A binder for this site on the Smr/MutS family protein from Mahella had to satisfy mixed chemistry. Aromatic rings, which favor nonpolar cover, lay among acidic and basic side chains, which are costly to bury without a partner.

Target sequence: MPEIDLHPEFVDFEDAEYELRDFIRRCRNQRNVKKVRIIHGFGNGSMERLVRQVIEEEGYSAGDYHYDWDNWGATILHL

Starting antibody Fv: VH: EVQLVESGGGLVQPGGSLRLSCAASGFTRSDSAMHWVRQAPGKGLEWVASIMPQYGTTYYADSVKGRFTISADTSKNTAYLQMNSLRAEDTAVYYCARIDREDDDPFVYWGQGTLVTVSS VL: DIQMTQSPSSLSASVGDRVTITCRASQSIIDELAWYQQKPGKAPKLLIYSADDLESGVPSRFSGSRSGTDFTLTISSLQPEDFATYYCQQHLSLPTTFGQGTKVEIK

This is the structural model for those sequences.
Amino acid sequence: MPEIDLHPEFVDFEDAEYELRDFIRRCRNQRNVKKVRIIHGFGNGSMERLVRQVIEEEGYSAGDYHYDWDNWGATILHL
Amino acid sequence: EVQLVESGGGLVQPGGSLRLSCAASGFTRSDSAMHWVRQAPGKGLEWVASIMPQYGTTYYADSVKGRFTISADTSKNTAYLQMNSLRAEDTAVYYCARIDREDDDPFVYWGQGTLVTVSS
Amino acid sequence: DIQMTQSPSSLSASVGDRVTITCRASQSIIDELAWYQQKPGKAPKLLIYSADDLESGVPSRFSGSRSGTDFTLTISSLQPEDFATYYCQQHLSLPTTFGQGTKVEIK
């Protein structure tokens, strides 16, 4: 399962947003990729909210993503 | 070589206490989540508790809340399950388990289990 | 909590038979379902993850499928070593929950 780590190495949310969109679009174009892991951490929740916003702007709904069941600092997106 | 080893099981009377240990070896991270799953004799699998040492969070099945406490010592790569106020229905083989982070696998690694018998 | 209803609770089959075991989730779990095999006196062994992905080293006679909230484990040609109890598990959320198991007996 492909993954991207946005966790605390990105102080600039604009750069994280760009990298996340690029990651989602690259993975969506791969036939063998069913889902991806997006590591956002806990923090104050700002990165997690950004992740949800980008996911939905890329055309996914709330039924397409959820927390990684044993690591709530990450979100699983079903492509 | 990845290995999980449970210990601390035994025979105990109702209302008694036991502490189980799960020693992990061959893993590259000591702060990964650890899980306990139990199986009563002749019965199915039941998740009991989880700890995410990285975030300091713990989770419990309703059947054990208030009686069991999961903890971890990341320096020893070991998880513990403190079981208090034991009941006959807690009789089971207790397994510790971990996932493989690289694959979206729920429980790839299992110990061989330790038997807890609660009987008068 | 998400309940997993597994059927049948037991079955008997002959070597070479096609065996089908089903689990139904009480609500959507997308594809976050695993299948395990457990032989007597042993820990469970992961067979299938993400509903239909075969774990490394598992024989290709095992397969998984999904239709909505209904999930199926199929053994295409039952072998003597497939005598075991099989469990499904949802891993969408805690509490993670298992089906009650299916005991497969060889005639």

H: and L: mark the binder's heavy and light chains, and unprefixed residues belong to the target. Numbering runs sequentially along each chain. The structures were modeled rather than measured, so every effect on binding is a prediction. Each variant was made from the best design so far, called the baseline.

## L:I30E + L:L94N

L:I30, in CDR-L1, rested on H78, and L:L94, in CDR-L3, on W69. Against the baseline, L:I30E + L:L94N was predicted to leave a poorer binder. No reliable pose emerged. Polar groups may have covered these rings less well, although the two edits could not be separated.

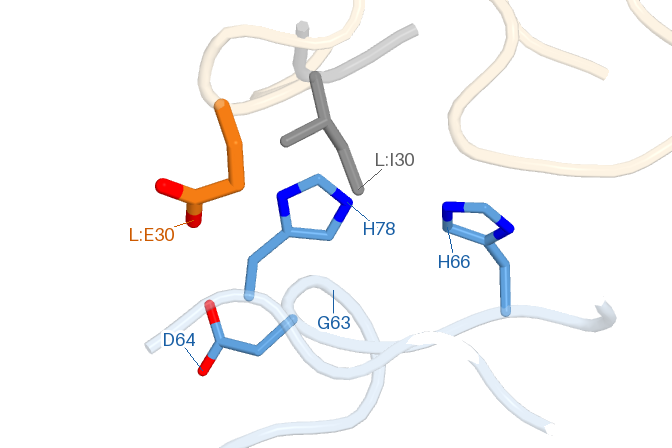
L:I30E beside G63, D64, H66 and H78, with the old side chain gray, the new one orange and target residues blue. These views use one predicted model apiece and draw its polar contacts as dashes; a bond that most other predictions lack is treated as absent in the text.

## L:I30F

L:I30F put a ring in place of the isoleucine touching H78. Binding probably persisted unchanged, and the baseline stood. Phenylalanine reached G63, D64 and H66 as well as H78, while L:E32 lost its hydrogen bond to H78, which may have offset the wider coverage.

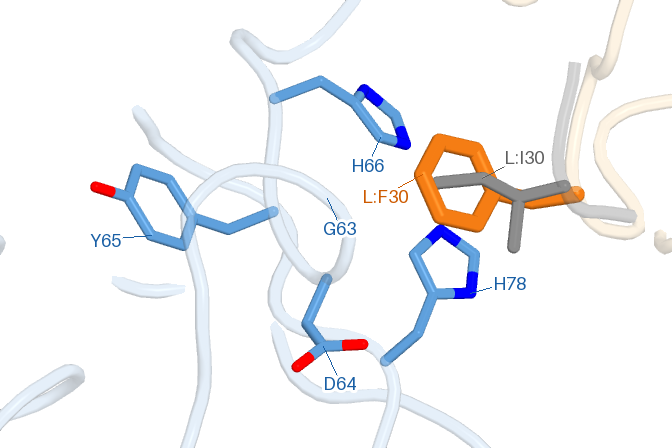
L:I30F with G63, D64, Y65, H66 and H78.

## H:E102M

H:E102, in CDR-H3, only grazed M1. The likeliest reading of H:E102M was a loss in affinity. The variant could not be placed with confidence, and so marginal an original contact did not explain why.

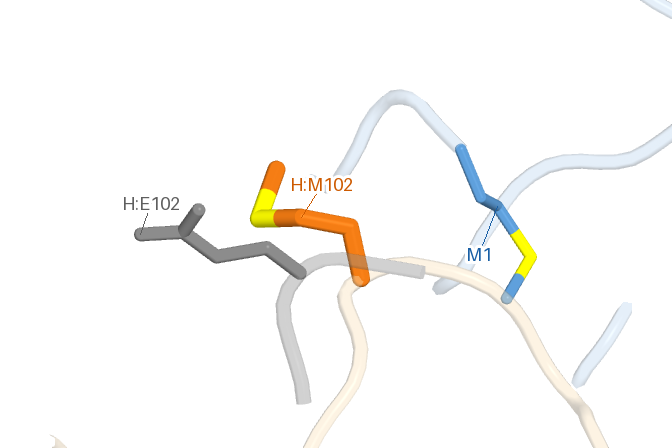
H:E102M near M1.

## H:Y59L + L:I30V

H:Y59, in CDR-H2, lay against W72, and L:I30 against H78. Predicted binding strength for H:Y59L + L:I30V seemed lower than for the baseline. The pose was uncertain. Both replacements were smaller, so either might have left a target ring less well covered.

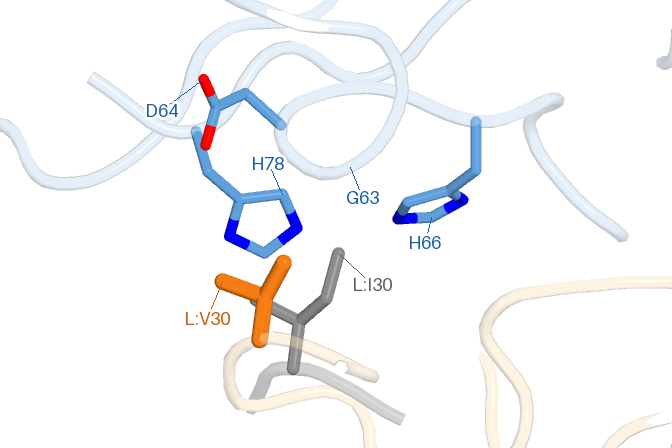
L:I30V with G63, D64, H66 and H78.

## H:T57I + L:H91T

H:T57, in CDR-H2, had no steady partner, while L:H91, in CDR-L3, touched W69. H:T57I + L:H91T was predicted to give a better binder and became the baseline.

H:I57 packed against F42 and W72, and L:T91 kept the W69 contact. Elsewhere, H:A33 gained a backbone hydrogen bond with D70, while H:D104 lost its salt bridge to K35 and L:L94 its contact with W69. Nonpolar cover for two aromatic rings was a plausible source of the gain, but neither edit was tested alone.

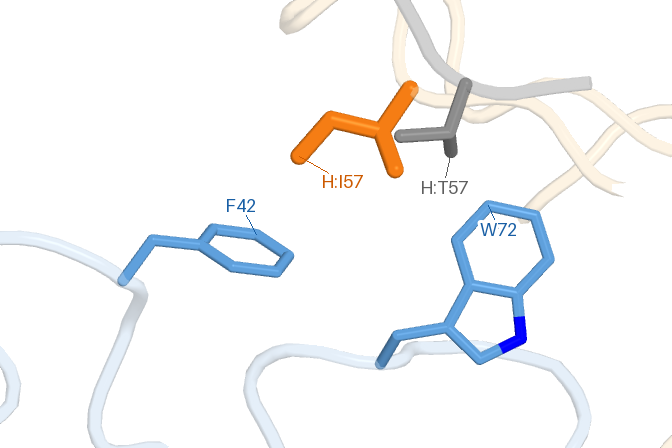
H:T57I with F42 and W72.

## H:A33P + H:T58I

H:A33, in CDR-H1, sat against D70 and shared a backbone hydrogen bond with it, whereas H:T58 merely brushed W72. With H:A33P + H:T58I, binding probably deteriorated sharply. No dependable pose was found. Proline lacks a backbone NH and may also have crowded D70, though H:T58I could have contributed.

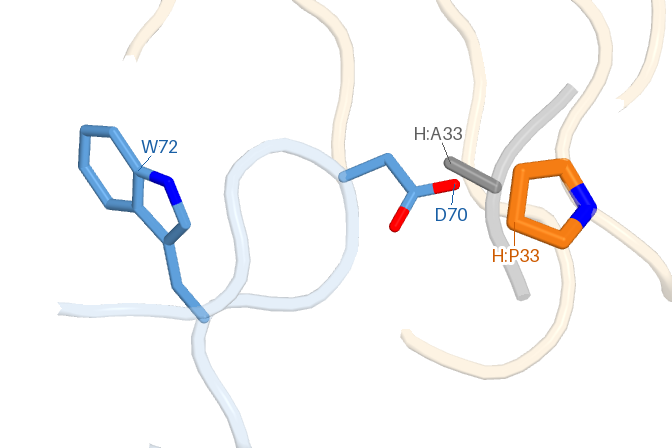
H:A33P with D70 and W72.

## L:S50N + L:L94V

L:S50, in CDR-L2, made hydrogen bonds to K34 and K35, and L:L94 now rested on W72. L:S50N + L:L94V read as a probable large loss in affinity. The model settled on no clear pose. Asparagine may have fitted poorly between the lysines, or valine may have covered the tryptophan less well.

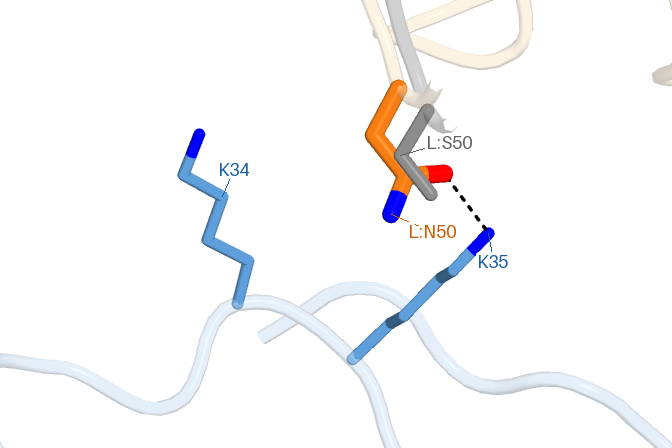
L:S50N with K34 and K35.

## H:I99V

H:I99, in CDR-H3, packed against W69 and D70. Computed binding strength for H:I99V seemed higher than for the baseline, and the edit was carried forward. Valine kept both contacts, so these did not explain the gain. Removing one carbon may have eased a tight fit.

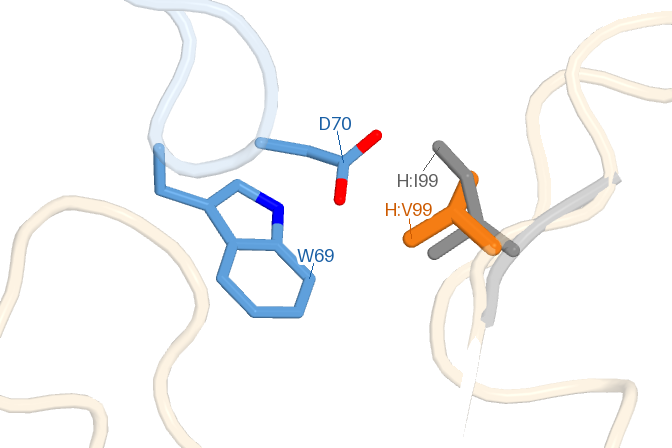
H:I99V with W69 and D70.

## H:E102W + L:I30F

H:E102 had no steady contact at this stage, and L:I30 still touched H78. Against the baseline, H:E102W + L:I30F was predicted to yield a better binder, and both edits were kept.

L:F30 again spread over G63, D64, H66 and H78, while H:W102 found no lasting partner. H:Y55 gained a hydrogen bond to N71, and H:M52 regained contact with D70. Because L:I30F had been neutral on an earlier background, the gain may have come from an indirect effect of the tryptophan or from the combination.

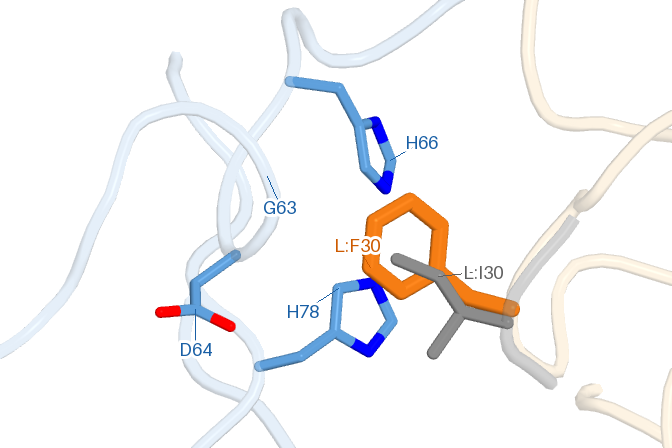
L:I30F with G63, D64, H66 and H78.

## L:D52R

L:D52, in CDR-L2, formed a salt bridge with K34. For the L:D52R variant, binding probably deteriorated greatly. Arginine made no stable contact, and the distant H:Y55 lost its hold on N71. The charge reversal presumably replaced attraction to the lysine with repulsion.

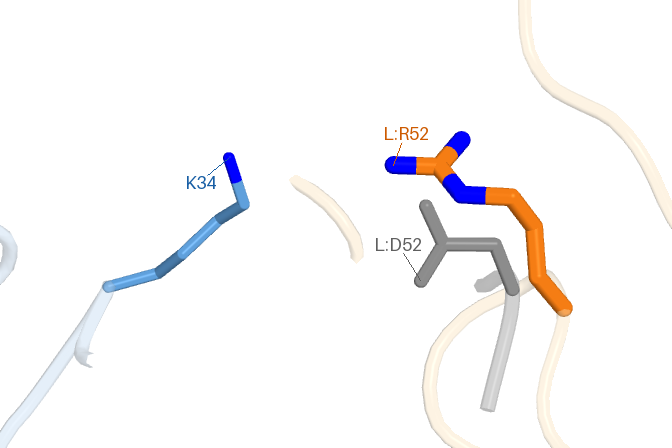
L:D52R near K34.

## H:A33K

H:A33 lay against D70 and hydrogen-bonded to it through the backbone. The likely consequence of H:A33K was a large loss in affinity. No credible pose remained. Lysine might in principle have paired with the aspartate, but the position seemingly lacked room for a long side chain.

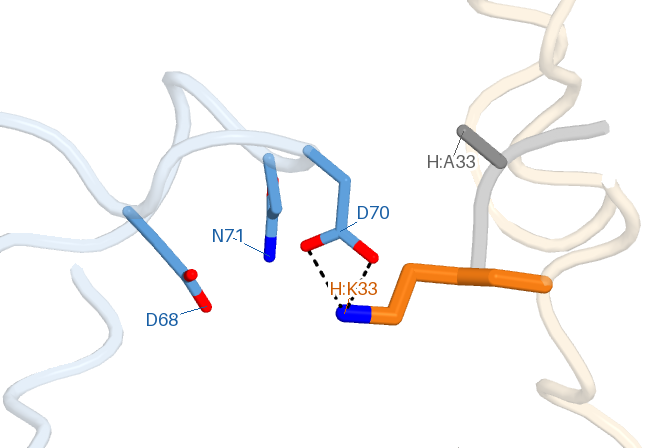
H:A33K with D68, D70 and N71.

## H:R101K + L:L94R

H:R101, in CDR-H3, formed salt bridges with D68 and D70 while lying against the like-charged R37. L:L94 touched both W69 and W72. Predicted binding strength for H:R101K + L:L94R seemed far lower than for the baseline.

H:K101 preserved both bridges but no longer packed on R37, and L:R94 retained only W72. Placing a charge beside the tryptophans may have been costly, as may losing arginine's broad guanidinium group.

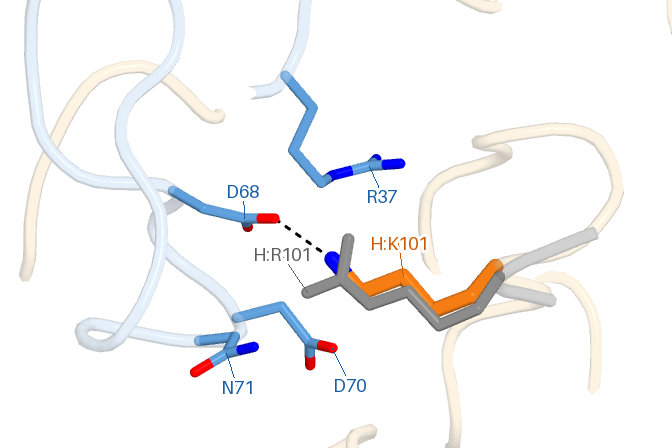
H:R101K with R37, D68, D70 and N71.

## H:M52I + L:L94I

H:M52, in CDR-H2, contacted D70, N71 and W72, and L:L94 the two tryptophans. H:M52I + L:L94I was predicted to leave a much poorer binder.

H:I52 exchanged D70 for F42, L:I94 lost W69, and H:Y55 parted from N71 and G73. Both edits kept nonpolar character while adding a branch near the backbone, which suggested that shape mattered at one or both positions.

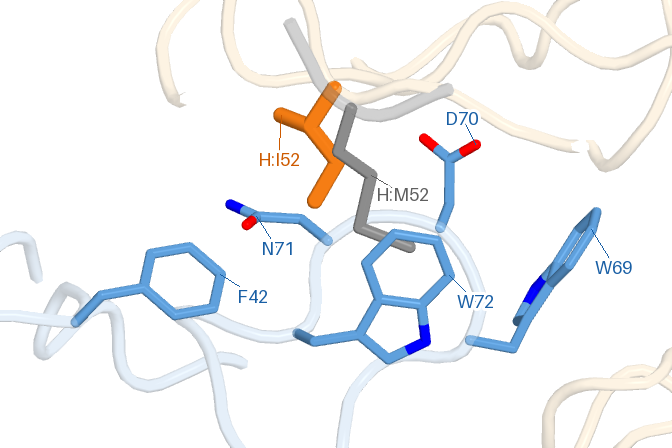
H:M52I with F42, W69, D70, N71 and W72.

## H:M52E + L:F30L

H:M52 lay along D70, N71 and W72, while L:F30 covered G63, D64, H66 and H78. With H:M52E + L:F30L, binding probably weakened severely. The pose could not be established. A carboxylate beside D70 was the more obvious liability, although the smaller leucine could have shared the blame.

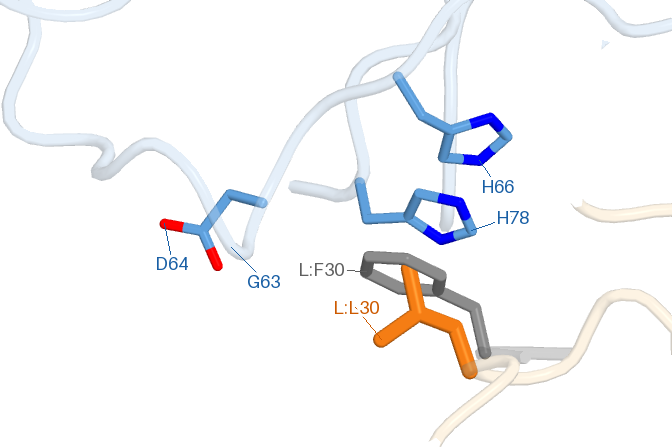
L:F30L with G63, D64, H66 and H78.

## L:F30Y

L:F30Y added a hydroxyl to the ring lying on G63, D64, H66 and H78. The best reading was a probable large loss in affinity. Tyrosine hydrogen-bonded to the G63 backbone but left D64, and H:Y55 again lost N71. The hydroxyl may have shifted the binder, though the contacts did not readily account for so large an effect.

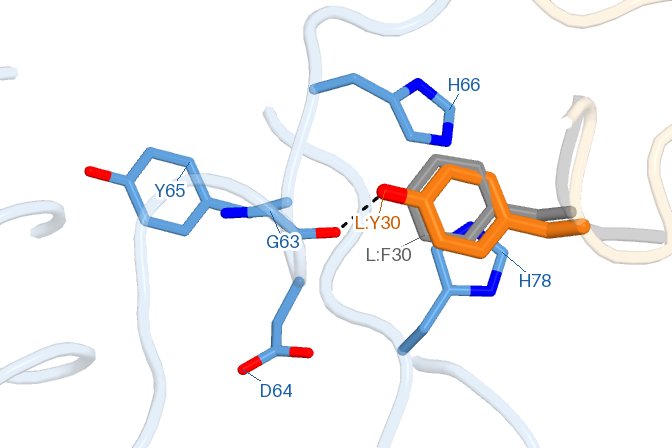
L:F30Y with G63, D64, Y65, H66 and H78.

## L:D31N

L:D31, in CDR-L1, formed salt bridges with both K34 and K35. Modeled binding strength for L:D31N seemed far below that of the baseline. Asparagine only skimmed the two lysines and H78. Since it is nearly the same size as aspartate, the missing negative charge was the likely cause.

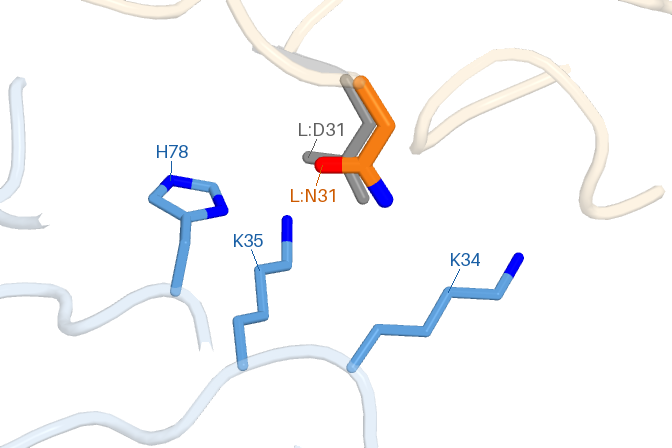
L:D31N with K34, K35 and H78.

## L:T91L + L:S93R

In CDR-L3, L:T91 rested on W69, which L:S93 scarcely reached. Against the baseline, L:T91L + L:S93R was predicted to produce a much poorer binder. No trustworthy pose was obtained. Leucine may have fitted the space by W69 badly, or arginine may have brought unwelcome bulk and charge.

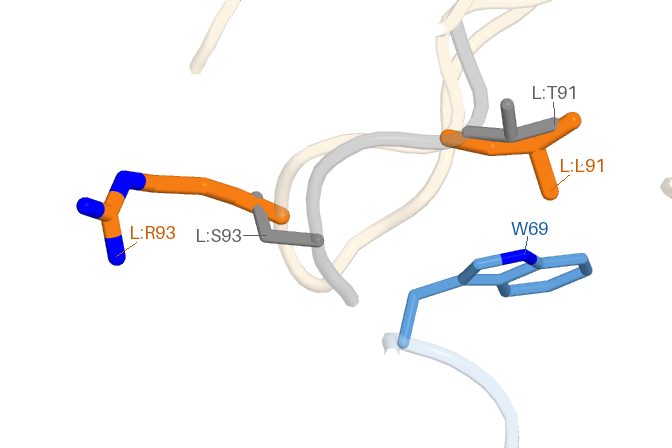
L:T91L + L:S93R near W69, with the variant laid onto the earlier design's pose.

## The best design and the demands of the site

The best design carried H:T57I + H:I99V + H:E102W + L:I30F + L:H91T. It was predicted to bind far better than the starting antibody, with moderate confidence in its modeled interface.

Final sequence: VH: EVQLVESGGGLVQPGGSLRLSCAASGFTRSDSAMHWVRQAPGKGLEWVASIMPQYGITYYADSVKGRFTISADTSKNTAYLQMNSLRAEDTAVYYCARVDRWDDDPFVYWGQGTLVTVSS VL: DIQMTQSPSSLSASVGDRVTITCRASQSIFDELAWYQQKPGKAPKLLIYSADDLESGVPSRFSGSRSGTDFTLTISSLQPEDFATYYCQQTLSLPTTFGQGTKVEIK

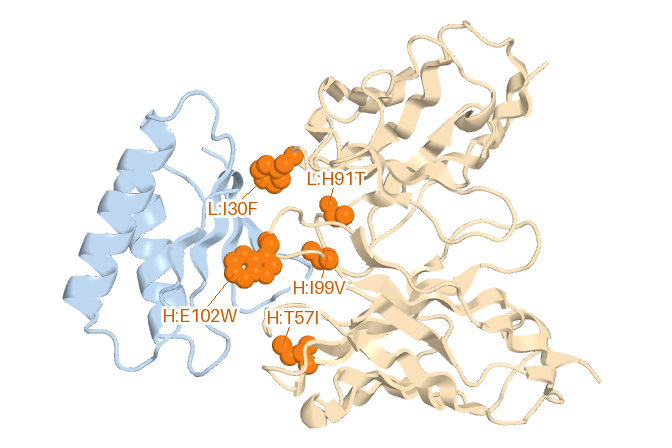
The final complex, with the target pale blue, the binder pale orange and side chains that differ from the start as orange spheres.

The predictions favored closely fitted, uncharged cover for the target's aromatic loop residues. H:V99, H:F107, L:T91, L:L94 and L:T96 surrounded W69, while H:M52, H:Y55, H:I57 and H:Y59 covered the patch around F42 and W72. D70 was met by a small residue at H:33, a hydrogen bond from H:H35 and the positive charge of H:R101. On the light chain, the models favored acids facing K34 and K35, most clearly at L:D31 and L:D52, with L:E32 and L:D53 adding further salt bridges. Near H66 and H78, L:30 accepted isoleucine or phenylalanine.

The clearest things to avoid, by these predictions, were removing or reversing negative charge opposite the lysines, lysine at H:33 and tyrosine at L:30. Methionine at H:102 was also disfavored, for no evident reason. Every variant that replaced H:M52 or L:L94 fared worse, but always with a second edit, so keeping those residues was a more tentative preference.